User: The target is 2-amino-3-ketobutyrate coenzyme A ligase from Pseudomonadota, possibly one domain of it: MDILETIEKSNQARIQLAANSQHFRKRMTEIGFTLTPGDHPIIPIMLGDARLAQDMAAKMFKRGVYVTGFSYPVVPMGQARIRTQMSAKMTIAELDTAIDAFEQVGHELKILG

The starting binder is a nanobody, numbered sequentially along its chain: QVQLQESGGGLVQAGGSLRLSCAASGNTSGIDLMGWYRQAPGKEREFVAGILSDGITRYADSVKGRFTISRDNAKNTVYLQMNSLKPEDTAVYYCAVLYEGGLVLLGTNLYWGQGTQVTVSS

Here is the predicted structure of the unmutated complex.
Amino acid sequence: MDILETIEKSNQARIQLAANSQHFRKRMTEIGFTLTPGDHPIIPIMLGDARLAQDMAAKMFKRGVYVTGFSYPVVPMGQARIRTQMSAKMTIAELDTAIDAFEQVGHELKILG
Amino acid sequence: QVQLQESGGGLVQAGGSLRLSCAASGNTSGIDLMGWYRQAPGKEREFVAGILSDGITRYADSVKGRFTISRDNAKNTVYLQMNSLKPEDTAVYYCAVLYEGGLVLLGTNLYWGQGTQVTVSS
């Protein structure tokens, strides 16, 4: 494998990571979740209440989507969140599967209207 | 950086039981999900069972009621107790882990062990 092929594959991964991050932010915001601003592939979903973060992570896991909730004392009280990290290896279709699960759980937990 | 060592596979008669173990060593700080996947000949690798560091579990429908996952956080070891085994459970079973903080569809983008063969004869 020559060096130029390796560099091109790395560029493709960076492009896919940015596309996945933009897509996730757009869809999740449209659905009604509160995200921190920016274009970084680490994307917190702000929930506030520690119980909501815990319950969302548990319900997402039951649907086959692994996420991690963060709450006091790891983050300040009242600032609980789900922290996601985008991957270049996920397709948009796979990402949409995860996003659909977030929407369903968001309605179940009455986070979404 | 994490090394996963599976054990406990083997040949067993239908209706029998086996207990798989997987010990994680090396870079184990922050491991949250530990789990098991399997791959039968000619099939894609599929999720079997997973357990989070706080004890929350998930099972594939095909194994619910027959398999039990557990873990020992102090030893960084996950176990799969497989009861009432059927020939269709025959597969290579892979231990898998995830570090906290990601977004992962189970069955994709996991760090895998080398696998242990389970063969269930009729």
């Amino acid at each position: 494998m020559d060096i130029l092929e390796t560099i091109e594959k790395s560029n493709q991964a960076r492009i896919q990571l940015a596309a996945n991050s933009q897509h996730f932010r757009k869809r999740m915001t449209e659905i009604g979740f509160t995200l921190t601003p920016g274009d970084h592939p680490i994307i917190p979903i702000m929930l506030g209440d520690a119980r909501l973060a815990q319950d969302m992570a548990a319900k997402m896991f039951k649907r086959g989507v692994y996420v991690t909730g963060f709450s006091y004392p790891v983050v300040p009280m009242g600032q609980a969140r789900i922290r996601t990290q985008m991957s270049a290896k996920m397709t948009i279709a796979e990402l949409d599967t995860a996003i659909d699960a977030f929407e369903q759980v968001g309605h179940e937990l009455k986070i979404l209207g | 950086q994490v090394q996963l060592q599976e054990s406990g596979g083997g040949l067993v008669q239908a209706g029998g039981s086996l207990r798989l173990s997987c010990a994680a060593s090396g870079n184990t700080s922050g491991i949250d999900l530990m789990g098991w996947y399997r791959q039968a000949p000619g099939k894609e690798r599929e999720f079997v069972a997973g357990i989070l560091s706080d004890g929350i579990t998930r099972y594939a429908d095909s194994v619910k009621g027959r398999f039990t996952i557990s873990r020992d956080n102090a030893k960084n070891t996950v176990y799969l107790q497989m009861n009432s085994l059927k020939p269709e459970d025959t597969a290579v079973y892979y231990c898998a882990v995830l570090y906290e903080g990601g977004l992962v569809l189970l069955g994709t983008n996991l760090y895998w062990g080398q696998g242990t063969q389970v063969t269930v004869s009729s």

Where do they meet?

Expert: The site includes the target's helical Phe61, the loop from Gly64 through Tyr66 to Phe70, a strand around Gln85 and a helix bearing Glu94, Thr97 and Ala98. All three nanobody CDR loops take part. Every structure and verdict here comes from computation, with no affinity measured. Each design is compared with the template, the best design up to that point.

User: What happens with Glu100 to Asp in the binder's CDR3?

Expert: Computed binding goes down. Glu100 only grazes target Tyr66 and Thr68, and with Asp the binder cannot be placed reliably. Asp keeps the charge on a shorter arm, so reach may matter, though such faint contacts explain little.

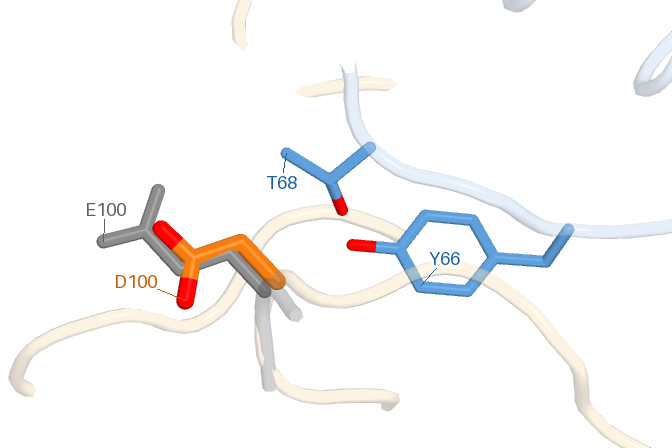
Glu100 to Asp, overlaid on the template's pose near target Tyr66 and Thr68, with the old side chain gray, the new one orange and target residues blue. Here and below, any dashes link polar atoms that lie close in one sampled model; only those that persist from model to model count as bonds in the text.

User: And Asp32 to Pro in CDR1?

Expert: The predicted effect is negative. Asp32 hydrogen-bonds to target Tyr66 and rests against it, whereas the Pro design has no dependable binding mode. Proline lacks a polar side chain and restricts the backbone, either of which could disrupt that contact.

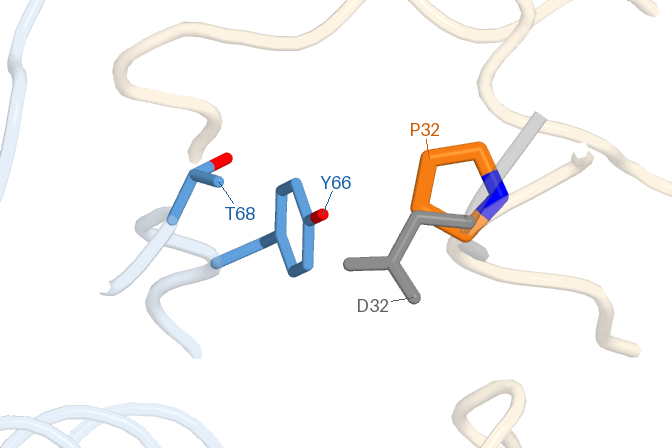
Asp32 to Pro beside target Tyr66 and Thr68.

User: What about Leu98 to Trp with Gly101 to Asp, both in CDR3?

Expert: The pair is predicted to be deleterious. Leu98 lies against target Tyr66, and the Gly101 backbone hydrogen-bonds to target Thr68. The new design's placement is uncertain. Both replacements add bulk and could crowd the target loop, but their effects cannot be separated.

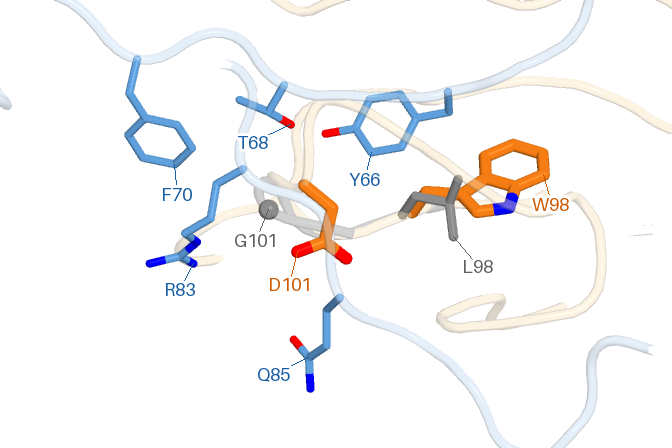
Leu98 to Trp and Gly101 to Asp, overlaid on the template's pose near target Tyr66, Thr68 and Gln85.

User: How does Arg58 to Tyr in CDR2 fare alongside Tyr99 to Leu in CDR3?

Expert: Computed binding drops sharply. Arg58 hydrogen-bonds to the backbone of target Phe61 and Lys62 and also touches Gly64, while Tyr99 just brushes target Tyr66. No trustworthy complex emerges. A rigid ring may fit poorly where the flexible arginine lies, although Leu99 could also contribute.

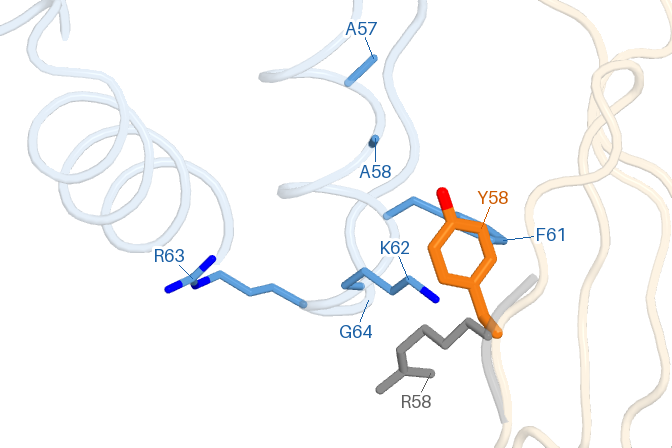
Arg58 to Tyr, overlaid on the template's pose near target Phe61, Lys62 and Gly64.

User: Suppose Leu105 in CDR3 becomes Arg?

Expert: That has a negative predicted effect. Leu105 nestles among target Met90, Glu94, Thr97 and Ala98, and the Arg design finds no convincing fit. Despite the nearby acid, this patch probably suits a compact hydrophobic group better than a long, charged one.

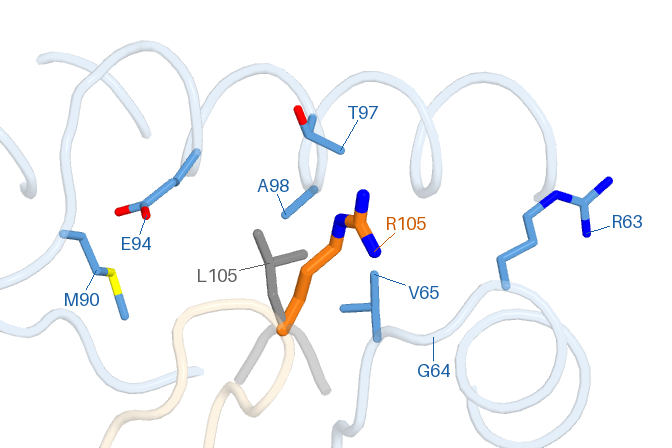
Leu105 to Arg among target Met90, Glu94, Thr97 and Ala98.

User: What do Gly101 to Phe and Asn109 to Thr do in CDR3?

Expert: Together they lower computed binding. The template has the Gly101 backbone bond to target Thr68, plus Asn109 against target Lys89, and neither contact can be assessed in the poorly defined new complex. Position 101 may lack room for a side chain, but Thr109 clouds that reading.

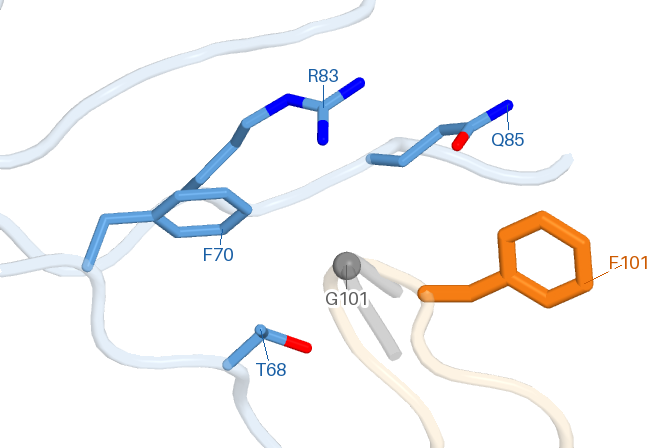
Gly101 to Phe near target Thr68, Phe70, Arg83 and Gln85.

User: And Gly102 to Ala, in the same loop?

Expert: This change is predicted to be beneficial. Gly102 only skims the target's Tyr66 to Thr68 and Arg83 to Gln85 stretches, whereas Ala102 sits against Tyr66. Binder Leu105 also gains contact with target Val65, while binder Val104 loses its packing with Tyr66. The methyl group plausibly fills a small gap and steadies the loop. The template now carries Ala102.

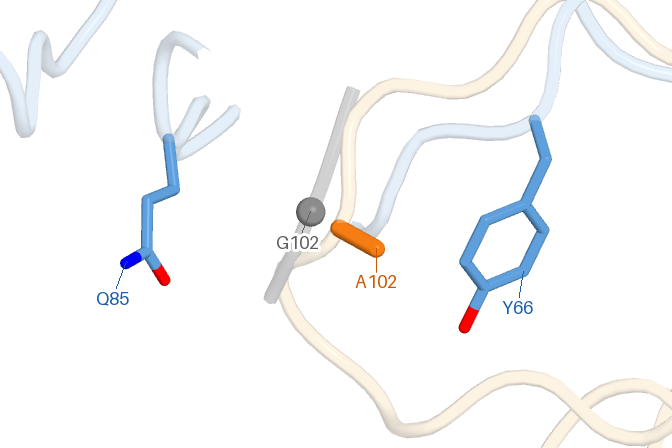
Gly102 to Ala beside target Tyr66 and Gln85.

User: What is the effect of Leu106 to Gln in CDR3?

Expert: It is predicted to be strongly deleterious. Leu106 presses against target Phe61 and Gly64 and forms a backbone-to-backbone hydrogen bond with Gly64. With Gln, the docking is unreliable. Gln could in principle keep that bond, so the likelier problem is a polar amide replacing a hydrophobic partner for Phe61.

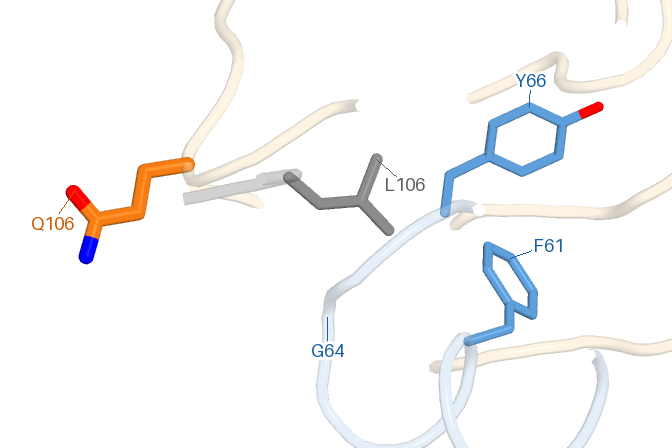
Leu106 to Gln near target Phe61, Gly64 and Tyr66.

User: How about Tyr99 to Phe with Ala102 back to Gly?

Expert: Computed binding falls. In this template the Tyr99 backbone hydrogen-bonds to target Tyr66, which Phe99 hardly reaches. Gly102 gives up alanine's packing on that ring, although binder Val104 regains its own. This fits the earlier preference for Ala102, though Phe99 may share responsibility.

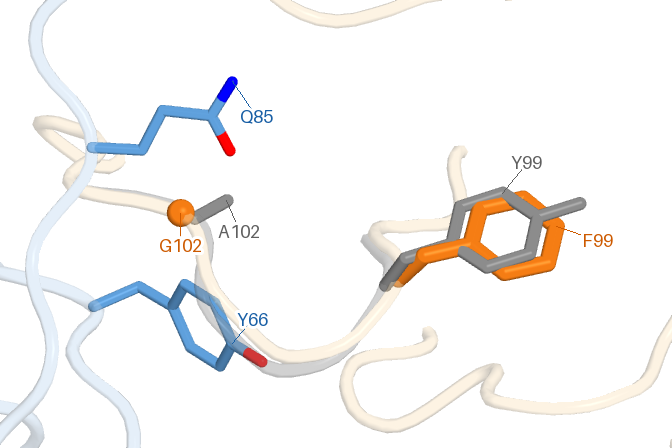
Tyr99 to Phe and Ala102 to Gly near target Tyr66 and Gln85.

User: And Asp32 to Ser with Thr57 to Pro in CDR2?

Expert: The predicted effect is large and negative. Asp32 hydrogen-bonds to target Tyr66, and the Thr57 backbone to target Lys62. The new design has no settled position. Ser may be a poorer partner for the tyrosine, and Pro may distort CDR2, but neither is tested alone.

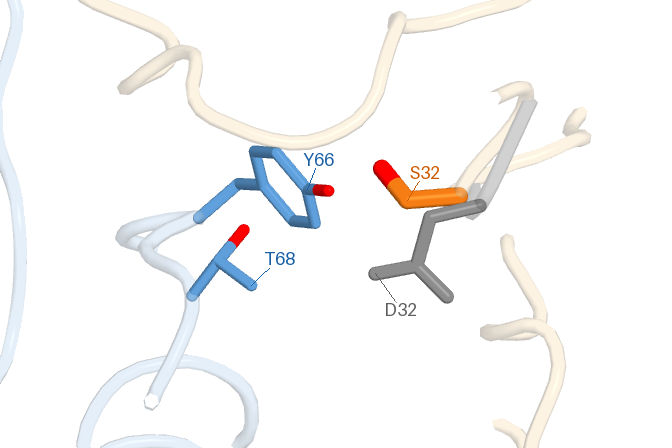
Asp32 to Ser, overlaid on the template's pose near target Tyr66 and Thr68.

User: What comes of Gly101 to Asn and Thr108 to Leu in CDR3?

Expert: Computed binding goes down steeply. The template's Gly101 bonds to target Thr68 and its Thr108 leans on target Glu94, while the new complex is too uncertain to read. Asp, Phe and Asn at 101 all appear in weaker-scoring designs, suggesting a need for glycine's small size or flexibility, though each comes with another change.

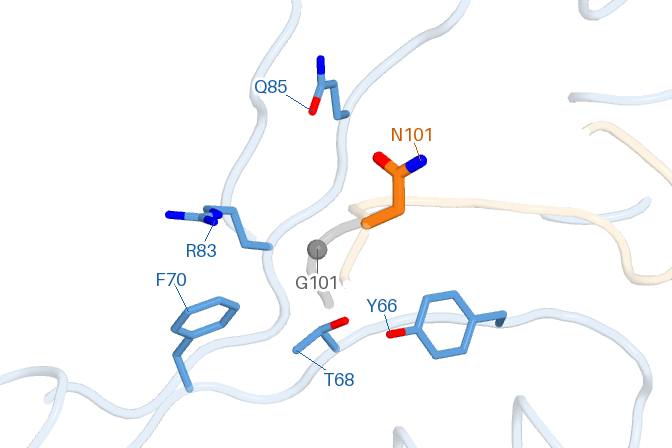
Gly101 to Asn near target Tyr66, Thr68, Phe70 and Gln85.

User: What about Leu52 to Tyr with Arg58 to Thr, both in CDR2?

Expert: Computed binding goes up substantially. Tyr52 only brushes target Phe61 and Tyr66, where Leu52 fits snugly. Thr58 still touches Phe61 but lacks arginine's hydrogen bonds to the target backbone. Elsewhere, the binder's framework Phe47 meets target Phe61, Leu103 meets target Ala98, and Val104 returns to target Tyr66. Binder Asp32, Ile56 and Glu100 lose packing against target Tyr66, Phe61 and Thr68, respectively.

The local contacts do not explain the gain. Perhaps the shorter Thr lets the binder reseat around Phe61, but neither change is isolated. Both enter the template.

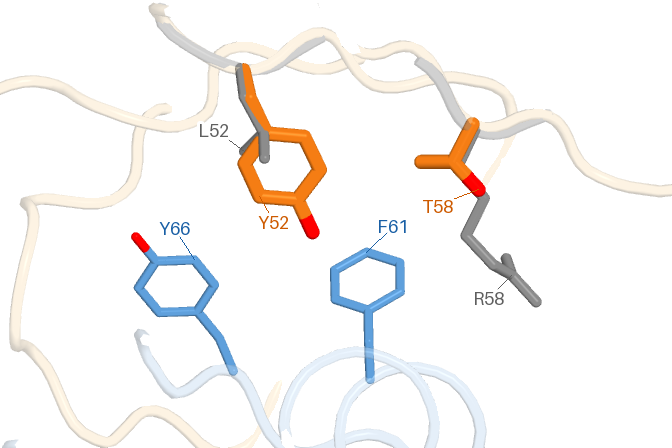
Leu52 to Tyr and Arg58 to Thr near target Phe61 and Tyr66, with the old binder overlaid on the new pose.

User: What if Val104 in CDR3 becomes Gly?

Expert: That is predicted to be highly deleterious. Val104 pairs its backbone with that of target Tyr66 and lies against the residue too. The Gly design yields no credible arrangement. Valine favors an extended backbone, so glycine probably loosens the pairing as well as removing hydrophobic surface.

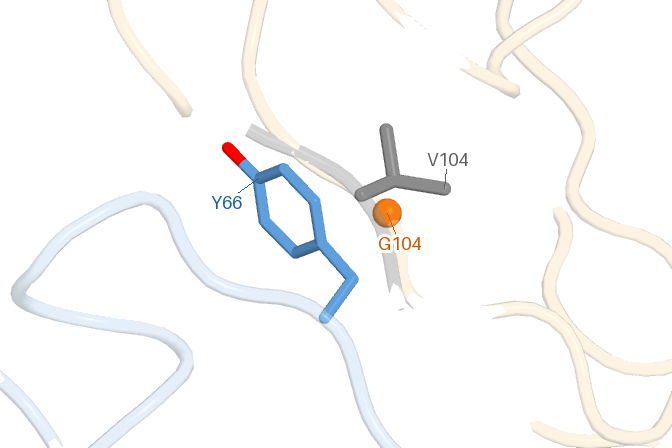
Val104 to Gly beside target Tyr66.

User: And reverting Tyr52 to Leu and Ala102 to Gly together?

Expert: The predicted effect is strongly negative. Leu52 again sits against target Phe61 and Tyr66, while Gly102 loses alanine's close contact with Tyr66. Binder Asp32, Thr57 and Leu105 gain contacts with target Tyr66, Lys62 and Val65, respectively. However, binder Phe47 leaves target Phe61, Glu100 leaves target Phe70, and Gly101 loses a backbone bond to target Gln85. Thr58 is still present, so it seems insufficient by itself to hold the improved arrangement.

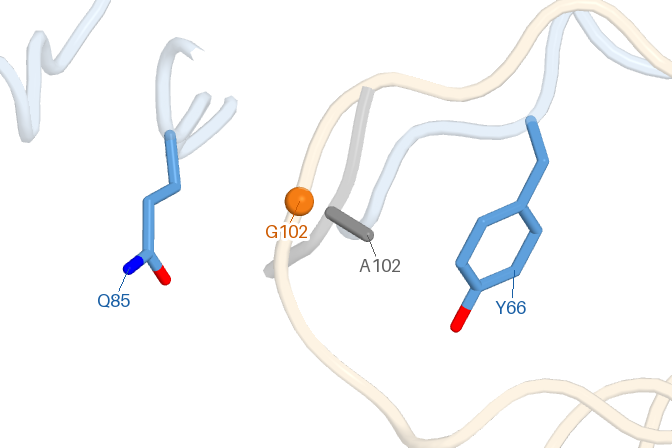
Ala102 to Gly near target Tyr66 and Gln85.

User: How does Thr58 to Tyr do with Val104 to Gly?

Expert: Computed binding is much lower. Thr58 contacts target Phe61 and Val104 grips target Tyr66, but the altered binder has no clear placement. Gly104 alone causes a large predicted loss, so this says little about Tyr58.

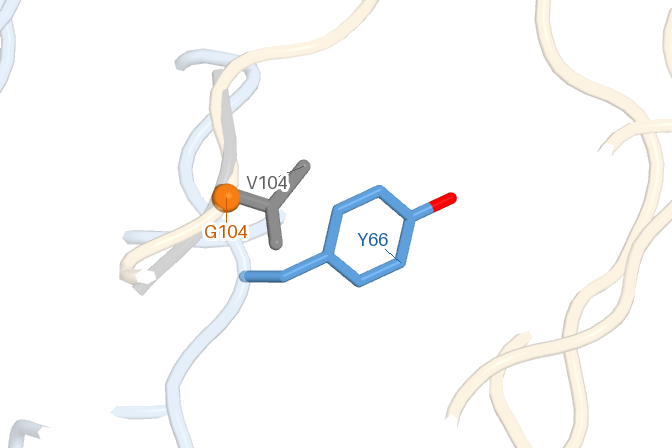
Val104 to Gly next to target Tyr66.

User: And Ala102 to Gly with Val104 to Gly?

Expert: Again, computed binding plunges. Both template side chains touch target Tyr66, and without them the complex is ill-defined. Gly101 to Gly104 now contains three glycines, which may leave the loop too floppy, though Gly104 could account for the result alone.

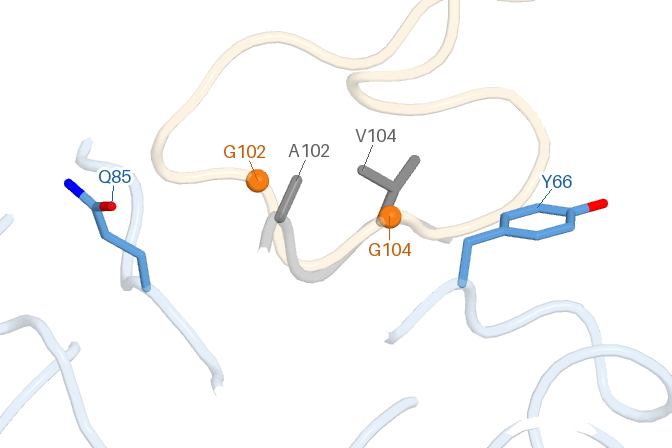
Ala102 to Gly and Val104 to Gly near target Tyr66 and Gln85.

User: What about Asp54 to Asn in CDR2 with Ala102 to Thr?

Expert: The predicted effect is positive. Neither Asp54 nor Asn54 makes a lasting target contact, and Thr102 only grazes target Tyr66, Val67 and Thr68, where Ala102 rests firmly on Tyr66. The contacts therefore offer no explanation. Like Ala, Thr may restrain the loop better than Gly, or removing the charge at 54 may help. The template takes both changes.

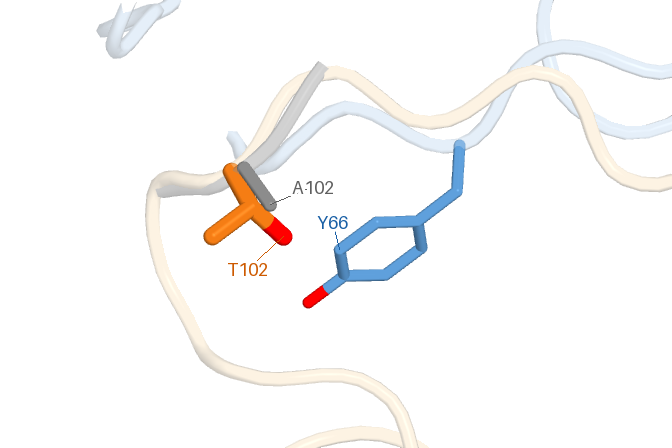
Ala102 to Thr beside target Tyr66.

User: What follows from Asp32 to Gln and Thr108 to Lys?

Expert: This pair is predicted to be severely deleterious. Asp32 hydrogen-bonds to target Tyr66, and Thr108 lightly touches target Glu94. Although Lys could pair with that acid, no reliable complex forms. Together with the Pro and Ser designs, this suggests that Asp's length and charge suit position 32, though Lys108 may contribute.

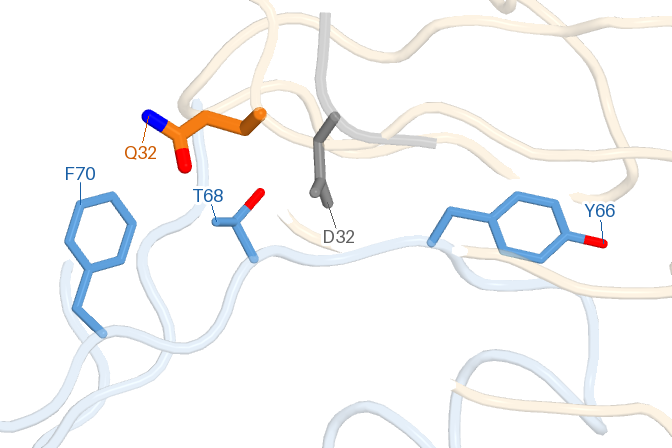
Asp32 to Gln near target Tyr66, Thr68 and Phe70.

User: And Tyr99 to Leu on its own?

Expert: Computed binding goes down. Tyr99 makes only glancing contact with target Tyr66 in this template, whereas Leu99 gains a backbone hydrogen bond to it, so the contacts do not explain the loss. Since the Phe99 design also scores lower, tyrosine may help shape the binder's own loop.

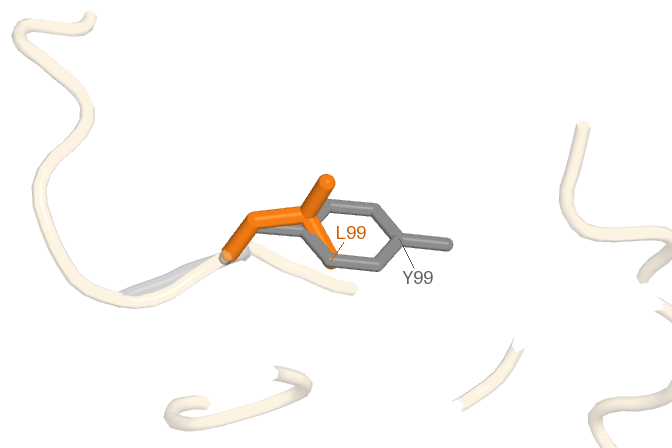
Tyr99 to Leu, with no target residue close enough to be drawn.

User: Which design comes out best overall?

Expert: It is the template carrying Leu52 to Tyr, Asp54 to Asn, Arg58 to Thr and Gly102 to Thr, the last by way of Ala. Its computed binding is far above that of the start, and its interface is predicted with confidence.

Its sequence is: QVQLQESGGGLVQAGGSLRLSCAASGNTSGIDLMGWYRQAPGKEREFVAGIYSNGITTYADSVKGRFTISRDNAKNTVYLQMNSLKPEDTAVYYCAVLYEGTLVLLGTNLYWGQGTQVTVSS

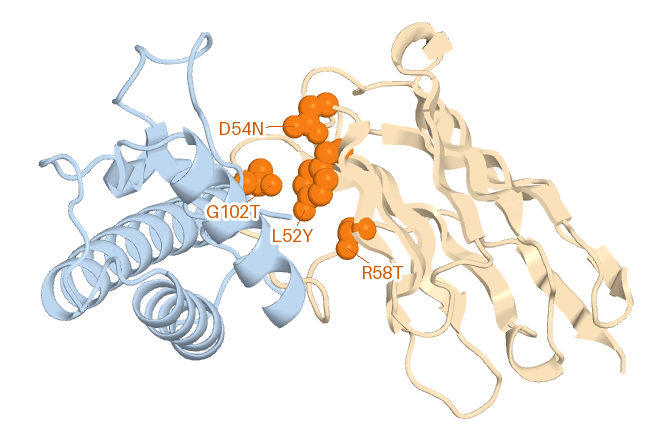
The whole final complex, with the target pale blue, the binder pale orange and side chains that differ from the start as orange spheres.

User: So what does this target want from a binder?

Expert: The predictions favor hydrophobic cover for target Phe61 and Tyr66, held in place by backbone hydrogen bonds. Binder Leu33, Phe47, Thr58 and Leu106 surround Phe61. Binder Leu33, Leu98 and Val104 meet Tyr66, and Asp32 supplies a hydrogen bond to it. In CDR3, the backbones of Val104 and Leu106 pair with target Tyr66 and Gly64, while Gly101 bonds to target Thr68 and Gln85. Binder Glu100 reaches target Thr68 and Phe70, and Leu103 and Leu105 cover the target helix around Ala98.

They also favor a small side chain such as Ala or Thr at binder position 102, Tyr52 together with Thr58, and keeping Tyr99. They disfavor glycine at 104, Arg at 105, Gln at 106, proline at 32 and a shorter acid at 100. Side chains at 101 also look unfavorable, though that evidence comes only from paired changes.